# Side-chain swaps in a minibinder against DaAHT2_1057

The binder covers a broad surface of the bacterial UPF0301 protein DaAHT2_1057, where hydrophobic patches on strands and helices lie among loops rich in polar and charged residues. The 63-residue minibinder meets this surface with two helices, an N-terminal loop and a long loop between the helices. All structures and binding effects described here come from computation, and none has been measured.

Target sequence: MDSLQGQFLIATPQMSDPRFMETVIYLCAHNDEGAMGLIINQPLKDVQLEDIFRNAEIPLPSSPLGPVYLGGPVETSHVFVIYSVDYQIGNQLRVSSTISLTRDPRLFYDLAAGDGPQHYLVTLGYAGWGPGQLEAELSVDGWLVLPALDEIIFATPDHRKWRQAALAHGVDIGLFGSVSGSA

Starting binder sequence: MSSRYPFSPSGPMTPEELERALRFRREFYRELDGPDAPPGESSLTFAFDPNSPEFQAILRFYQ

Here is the predicted structure of the unmutated complex.
Amino acid sequence: MDSLQGQFLIATPQMSDPRFMETVIYLCAHNDEGAMGLIINQPLKDVQLEDIFRNAEIPLPSSPLGPVYLGGPVETSHVFVIYSVDYQIGNQLRVSSTISLTRDPRLFYDLAAGDGPQHYLVTLGYAGWGPGQLEAELSVDGWLVLPALDEIIFATPDHRKWRQAALAHGVDIGLFGSVSGSA
Amino acid sequence: MSSRYPFSPSGPMTPEELERALRFRREFYRELDGPDAPPGESSLTFAFDPNSPEFQAILRFYQ
């Protein structure tokens, strides 16, 4: 199977795991040995991005801050950021032509200085798959794979992301699994 | 994390599958942090208060 890096995984109604029901995952890495992605539509209620800055003793930026997301259940004490490629740092992974991933705290110092990325999304933890596991989940229609759209990641209200990520490609995700077959 | 990733309809990993998944994770972090990054210095961590509602919400995801 070709790599799905940089695509959306959109949970279908067949997704039975309550941790992933109605989620959108931005897939950051994928090969024969596994995959890693970030849930982009589960904002944390009681963790503010200011708390991450304060915990790390990094000055707060003057600009408004967005939410912190639960990116998945793996390594939930670790901070990950996807961001627009107008910003570059040495320790990063280019996920797509428009989005990179880092966990380097220098991004936060740059945000505080007004030199950060134009668009970004911060998570705690990530979703991981072992070899063949994502492919098995796809074979039972757990996820719909669709091209990612930066506007869904960075500019869409979180409660709309699930339906709008699919609808942007002509798919009503709430009805998926009724022989329509949009794989 | 040694026995199972959070979502898998195919069941728990064999020891061989687990070793491959751990190798993937190691290579992923090496790509992300660069080949010369000291362990742990290129990352930012946030520890929840163990009594906080957000930490308790996360624990529910692992139950």
């Amino acid at each position: 199977m070709d790599s799905l890096q940089g695509q959306f995984l959109i949970a279908t109604p067949q997704m039975s795991d309550p941790r992933f029901m109605e989620t959108v995952i931005y897939l950051c890495a994928h090969n024969d040995e596994g995959a890693m992605g970030l849930i982009i539509n589960q904002p944390l209620k009681d963790v503010q991005l200011e708390d991450i800055f304060r915990n790390a003793e990094i000055p707060l930026p003057s600009s408004p801050l967005g939410p912190v997301y639960l990116g998945g259940p793996v390594e939930t004490s670790h901070v990950f950021v996807i961001y627009s490629v107008d910003y570059q740092i040495g320790n990063q992974l280019r996920v797509s032509s428009t989005i990179s991933l880092t966990r380097d705290p220098r991004l936060f110092y740059d945000l505080a200085a007004g030199d950060g990325p134009q668009h970004y999304l911060v998570t705690l933890g990530y979703a991981g798959w072992g070899p063949g596991q994502l492919e098995a989940e796809l074979s039972v229609d757990g996820w719909l794979v669709l091209p990612a759209l930066d506007e869904i990641i960075f500019a869409t209200p979180d409660h709309r992301k699930w339906r709008q990520a699919a609808l942007a490609h002509g798919v009503d995700i709430g009805l998926f699994g009724s022989v329509s077959g949009s794989a | 994390m040694s026995s199972r990733y959070p979502f898998s309809p195919s069941g728990p990993m064999t020891p061989e599958e687990l070793e491959r998944a751990l190798r993937f994770r190691r290579e992923f972090y090496r790509e992300l942090d660069g080949p010369d990054a000291p362990p742990g210095e290129s990352s930012l961590t946030f520890a929840f208060d163990p009594n906080s509602p957000e930490f308790q919400a996360i624990l529910r995801f692992y139950q």

Each mutant is compared with the current lead, which at first is the starting design.

## A47K

Binder A47, in the connecting loop, has no steady contact with the target. Swapping it for lysine leaves predicted binding about the same, and the swap is not kept. K47 hydrogen-bonds to target N55, but through its backbone, which needs no lysine side chain.

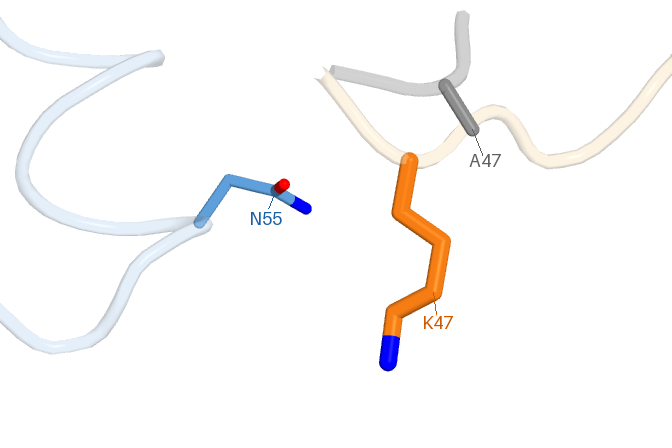
A47K beside target N55, with the old side chain gray, the new one orange and the target's residues blue. Throughout, dashed lines are the polar contacts of just the one model drawn; the text counts only contacts that most of the models share.

## S43G and F55Y

Binder S43, in the connecting loop, rests against target R103, while F55 in helix 2 makes no lasting contact. Glycine and tyrosine at these positions are together predicted to improve binding, and this mutant becomes the current lead.

G43 only grazes target R103 and P105, and Y55 stays off the interface. Elsewhere, binder S52 gains a hydrogen bond to target D46 and binder E54 reaches target L44 and K45, while the N-terminal loop loses some contacts. Glycine may let the connecting loop settle more easily, but neither swap can be credited alone.

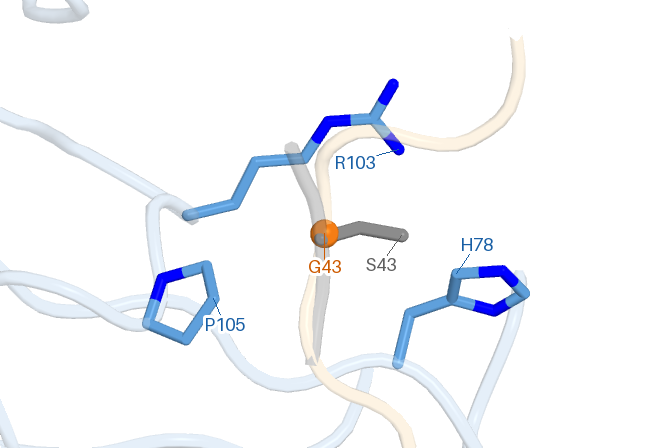
S43G with target H78, R103 and P105.

## F46H

Binder F46 lies against target V47, D51, I52, N55 and L124, and its backbone pairs with target S77. With histidine at this loop position, predicted binding is weaker, so F46 stays.

H46 keeps the backbone pairing, touches target I52 and L124, and hydrogen-bonds to N55, but loses V47 and D51. The new bond apparently does not compensate for putting a smaller, polar ring on a largely hydrophobic patch.

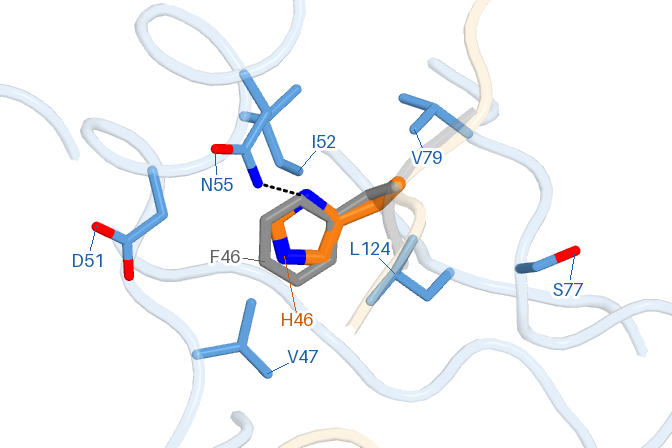
F46H among target V47, D51, I52, N55, S77, V79 and L124.

## L44I

In the same loop, binder L44 contacts target A56, V79, P105 and F108, with backbone hydrogen bonds to V79 and R103. Isoleucine makes little difference to expected affinity, and the current lead stands. I44 loses target A56 and the bond to R103 but holds the rest, which suggests that this patch tolerates either branching pattern.

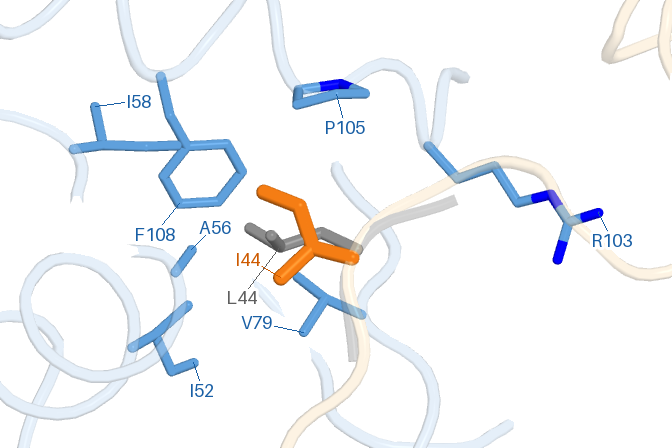
L44I with target I52, A56, I58, V79, R103, P105 and F108.

## F48W

Binder F48, further along the loop, touches target L44, V47, T76 and L124. The swap to tryptophan is expected to enhance affinity and is carried forward.

W48 still meets target L44, V47 and L124, adds S77, and hydrogen-bonds to the backbone of T76. The indole probably suits this spot because it offers both a broad hydrophobic face and an NH donor, which phenylalanine lacks. Binder A47 also gains a backbone bond to target N55.

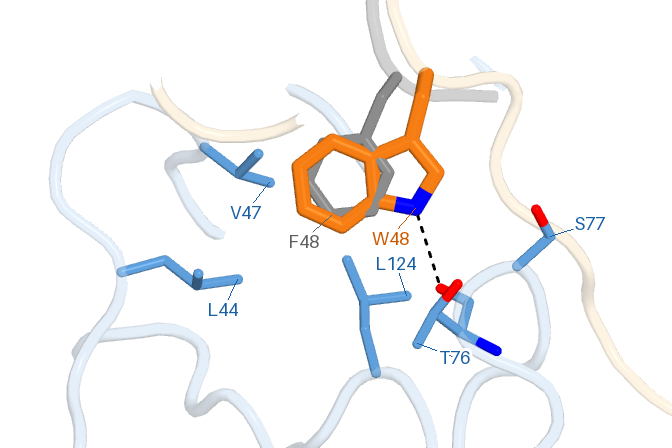
F48W against target L44, V47, T76, S77 and L124.

## Y29H and A47E

Binder Y29, in helix 1, hydrogen-bonds to target E75 and leans on F80 and R103. Binder A47 has its backbone bond to target N55. Predicted binding holds level with histidine and glutamate in their places, and neither is adopted.

Both hydrogen bonds survive, although H29 no longer reaches target F80 and binder R25 loses its salt bridge to target E75. The retained bonds may explain why the pair is tolerated.

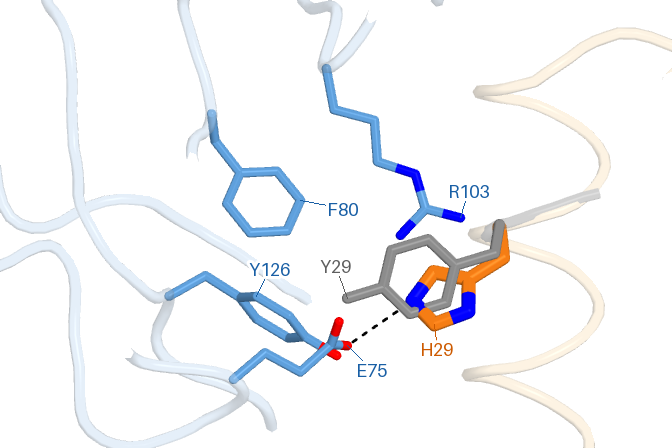
Y29H near target E75, F80, R103 and Y126.

## Y5L and E54H

Binder Y5, in the N-terminal loop, touches target V74, G128 and W129. Binder E54, in helix 2, lies along target L44, K45 and D46, bonding to the backbone of the last two despite the negative charge of D46. The double mutant is predicted to bind about as well as the current lead and is set aside.

L5 just brushes target V74, and H54 touches only target D46. Binder F7 and S8 pick up contacts with target G128, which, along with the removal of charge repulsion, may offset the losses.

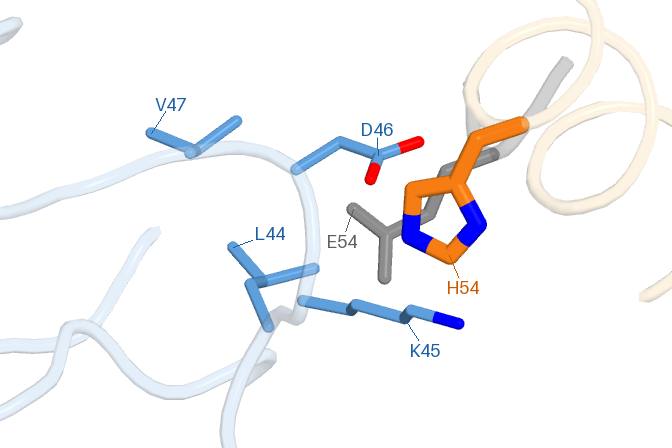
E54H beside target L44, K45, D46 and V47.

## L32H

Binder L32, in helix 1, nestles among target F80, L101, T102 and R103. Histidine here is predicted to impair binding severely, and leucine is retained. The mutant cannot be placed reliably on the target, so its contacts are unknown. A flat, polar ring plausibly fits poorly on this nonpolar strand surface.

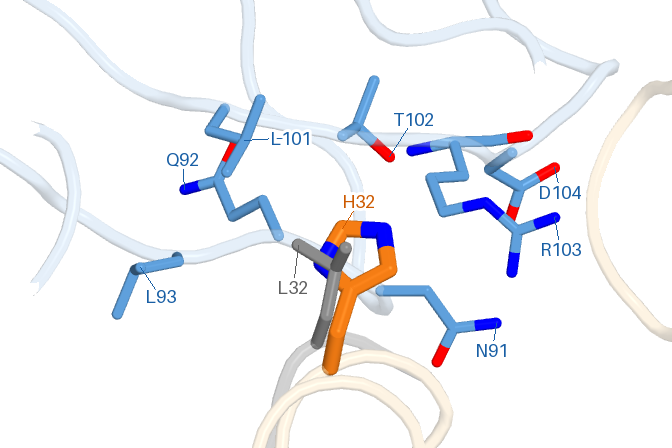
L32H with target N91, Q92, L93, L101, T102, R103 and D104.

## M13L

Binder M13, in the loop before helix 1, makes only glancing contact with target G130. Predicted binding is stronger with leucine, which joins the current lead.

L13 sits against target Q133, and nearby contacts shift: binder P6 gains target W129 and G130, while binder Y5 loses target G128 and W129. The less flexible leucine may help seat this loop.

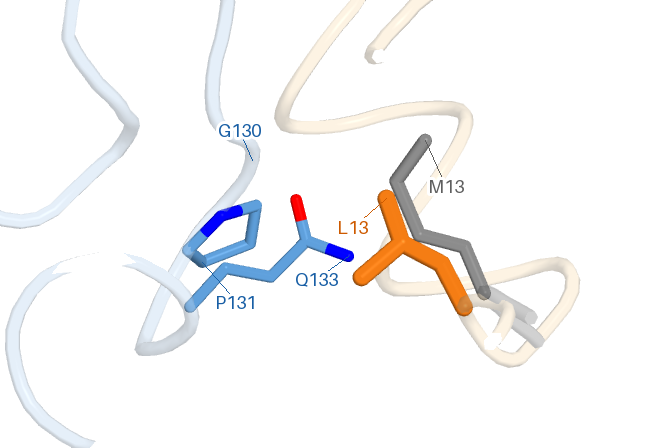
M13L near target G130, P131 and Q133.

## E54Q

Binder E54 still bonds to the backbone of target K45 and D46, close to the like charge of D46. Neutral glutamine has no clear effect on computed affinity and is not kept. Q54 holds target L44 and D46 but lets go of K45, so the relief from repulsion may be cancelled by lost contact.

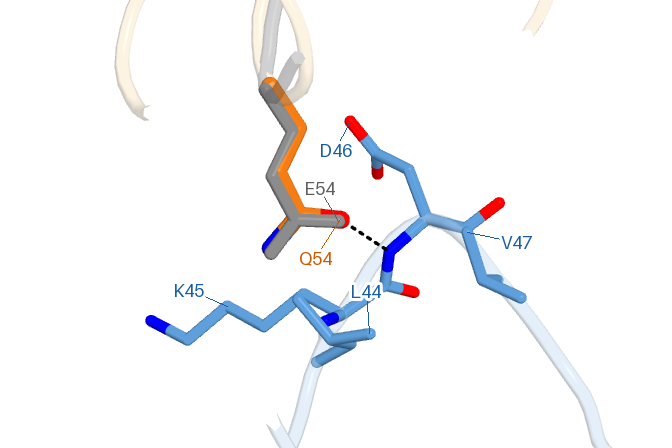
E54Q alongside target L44, K45, D46 and V47.

## T45H and F46G

Binder T45 touches target H78, and binder F46 covers the patch around target V47, I52 and L124. Swapping them for histidine and glycine is expected to reduce affinity greatly, and both swaps are dropped.

H45 still touches target H78, but G46 has no steady contact, and binder L44 loses its backbone pairing with target V79. Loss of the phenyl ring is the likelier cause, in line with F46H, although this mutant does not separate the two swaps.

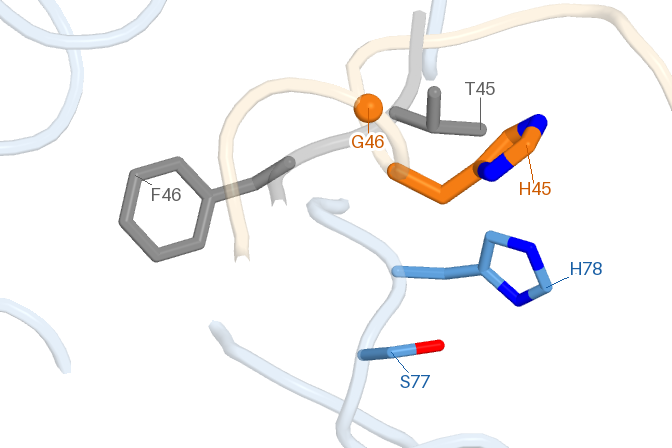
F46G and T45H with target S77 and H78, the old binder laid onto the new pose.

## S3E

Binder S3, near the N-terminus, has no stable partner on the target. Glutamate is predicted to improve binding, making this mutant the current lead.

E3 has no stable partner either. Far along the chain, binder L32 regains a backbone bond to target Q92 and binder L44 regains target A56, but the contacts do not explain how the swap helps.

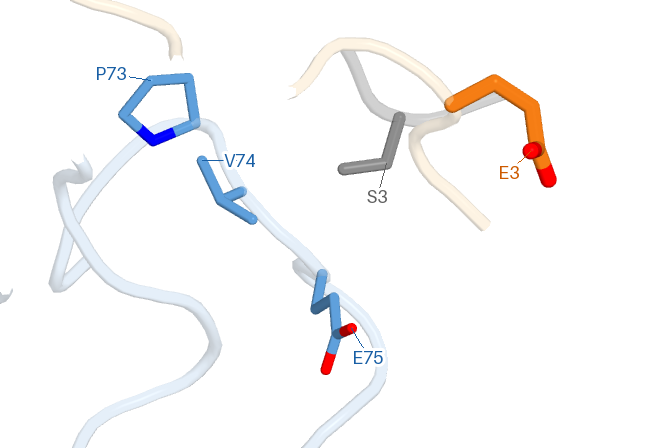
S3E with target P73, V74 and E75.

## S42W and L44I

Binder S42, in the connecting loop, skims target R103, while binder L44 occupies the patch of target A56, V79, P105 and F108. With tryptophan and isoleucine, predicted binding is essentially unchanged, and the current lead stays.

W42 spreads over target N91, R103, D104 and P105. However, I44 again gives up target A56 and its bond to R103, and binder L32 loses target F80. Added contact evidently need not bring a net gain.

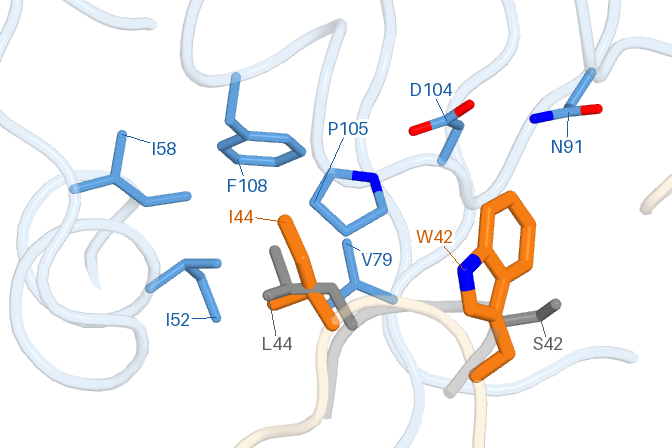
L44I and S42W among target I52, I58, V79, N91, D104, P105 and F108.

## L32S

Binder L32 contacts target F80, L101, T102 and R103, and its backbone pairs with Q92. Predicted binding is far weaker with serine, which is discarded.

S32 makes no steady contact, and the N-terminal loop also loses some of its own. Since histidine fares badly too, this site probably needs nonpolar bulk.

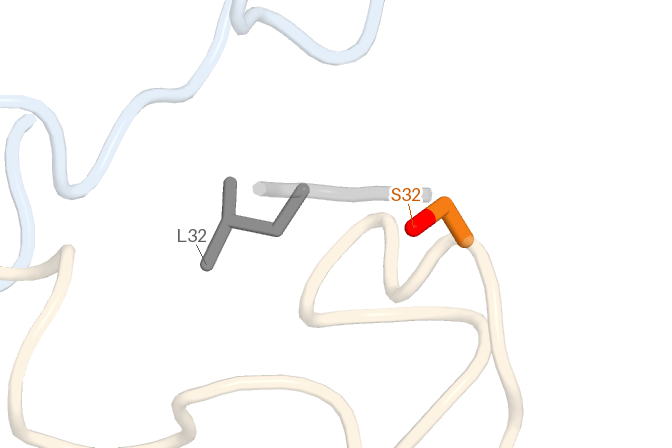
L32S with the old binder laid onto the new pose and no target residue close enough to draw.

## A47K in the current lead

Binder A47 now makes the backbone bond to target N55 that it lacked at the start. Lysine again leaves expected affinity about where it was, so alanine remains. K47 keeps that bond, consistent with a position that works through its main chain.

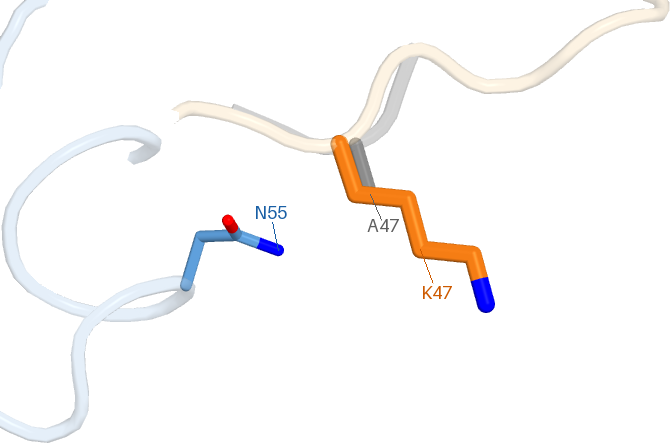
A47K next to target N55.

## The resulting design and the target's preferences

The best design overall is the S3E mutant, which also carries M13L, S43G, F48W and F55Y. Its predicted binding is far stronger than that of the start, and its interface is modelled with confidence.

Final binder sequence: MSERYPFSPSGPLTPEELERALRFRREFYRELDGPDAPPGESGLTFAWDPNSPEYQAILRFYQ

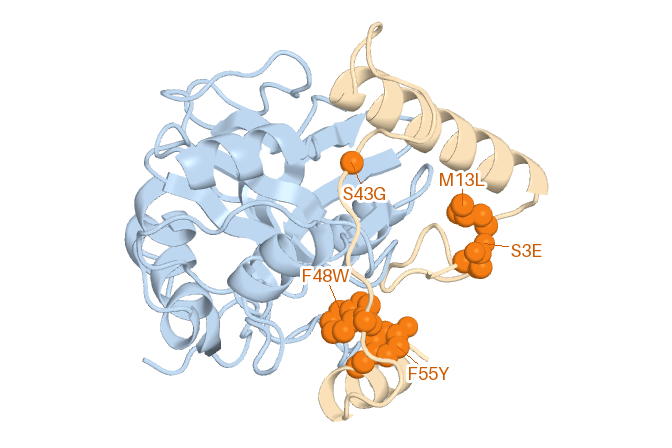
The whole final complex, with the target pale blue, the binder pale orange and the side chains that differ from the start as orange spheres.

The predictions favor hydrophobic anchors in helix 1 and the connecting loop. These are leucine at binder position 32 against target F80 and L101, phenylalanine at 46 against target V47, I52 and L124, and tryptophan at 48, which also bonds to the backbone of target T76. Binder position 44 accepts leucine or isoleucine, both of which preserve backbone pairing with target V79.

Around these anchors, the predictions favor binder L13, E3, and G43 together with Y55, for less certain reasons. Binder positions 47 and 54 tolerate the charge changes tried, and swaps at 5, 29 and 42 are neutral in the pairs tested. The changes to avoid are small or polar residues at binder positions 32 and 46, even where a polar side chain offers a new hydrogen bond.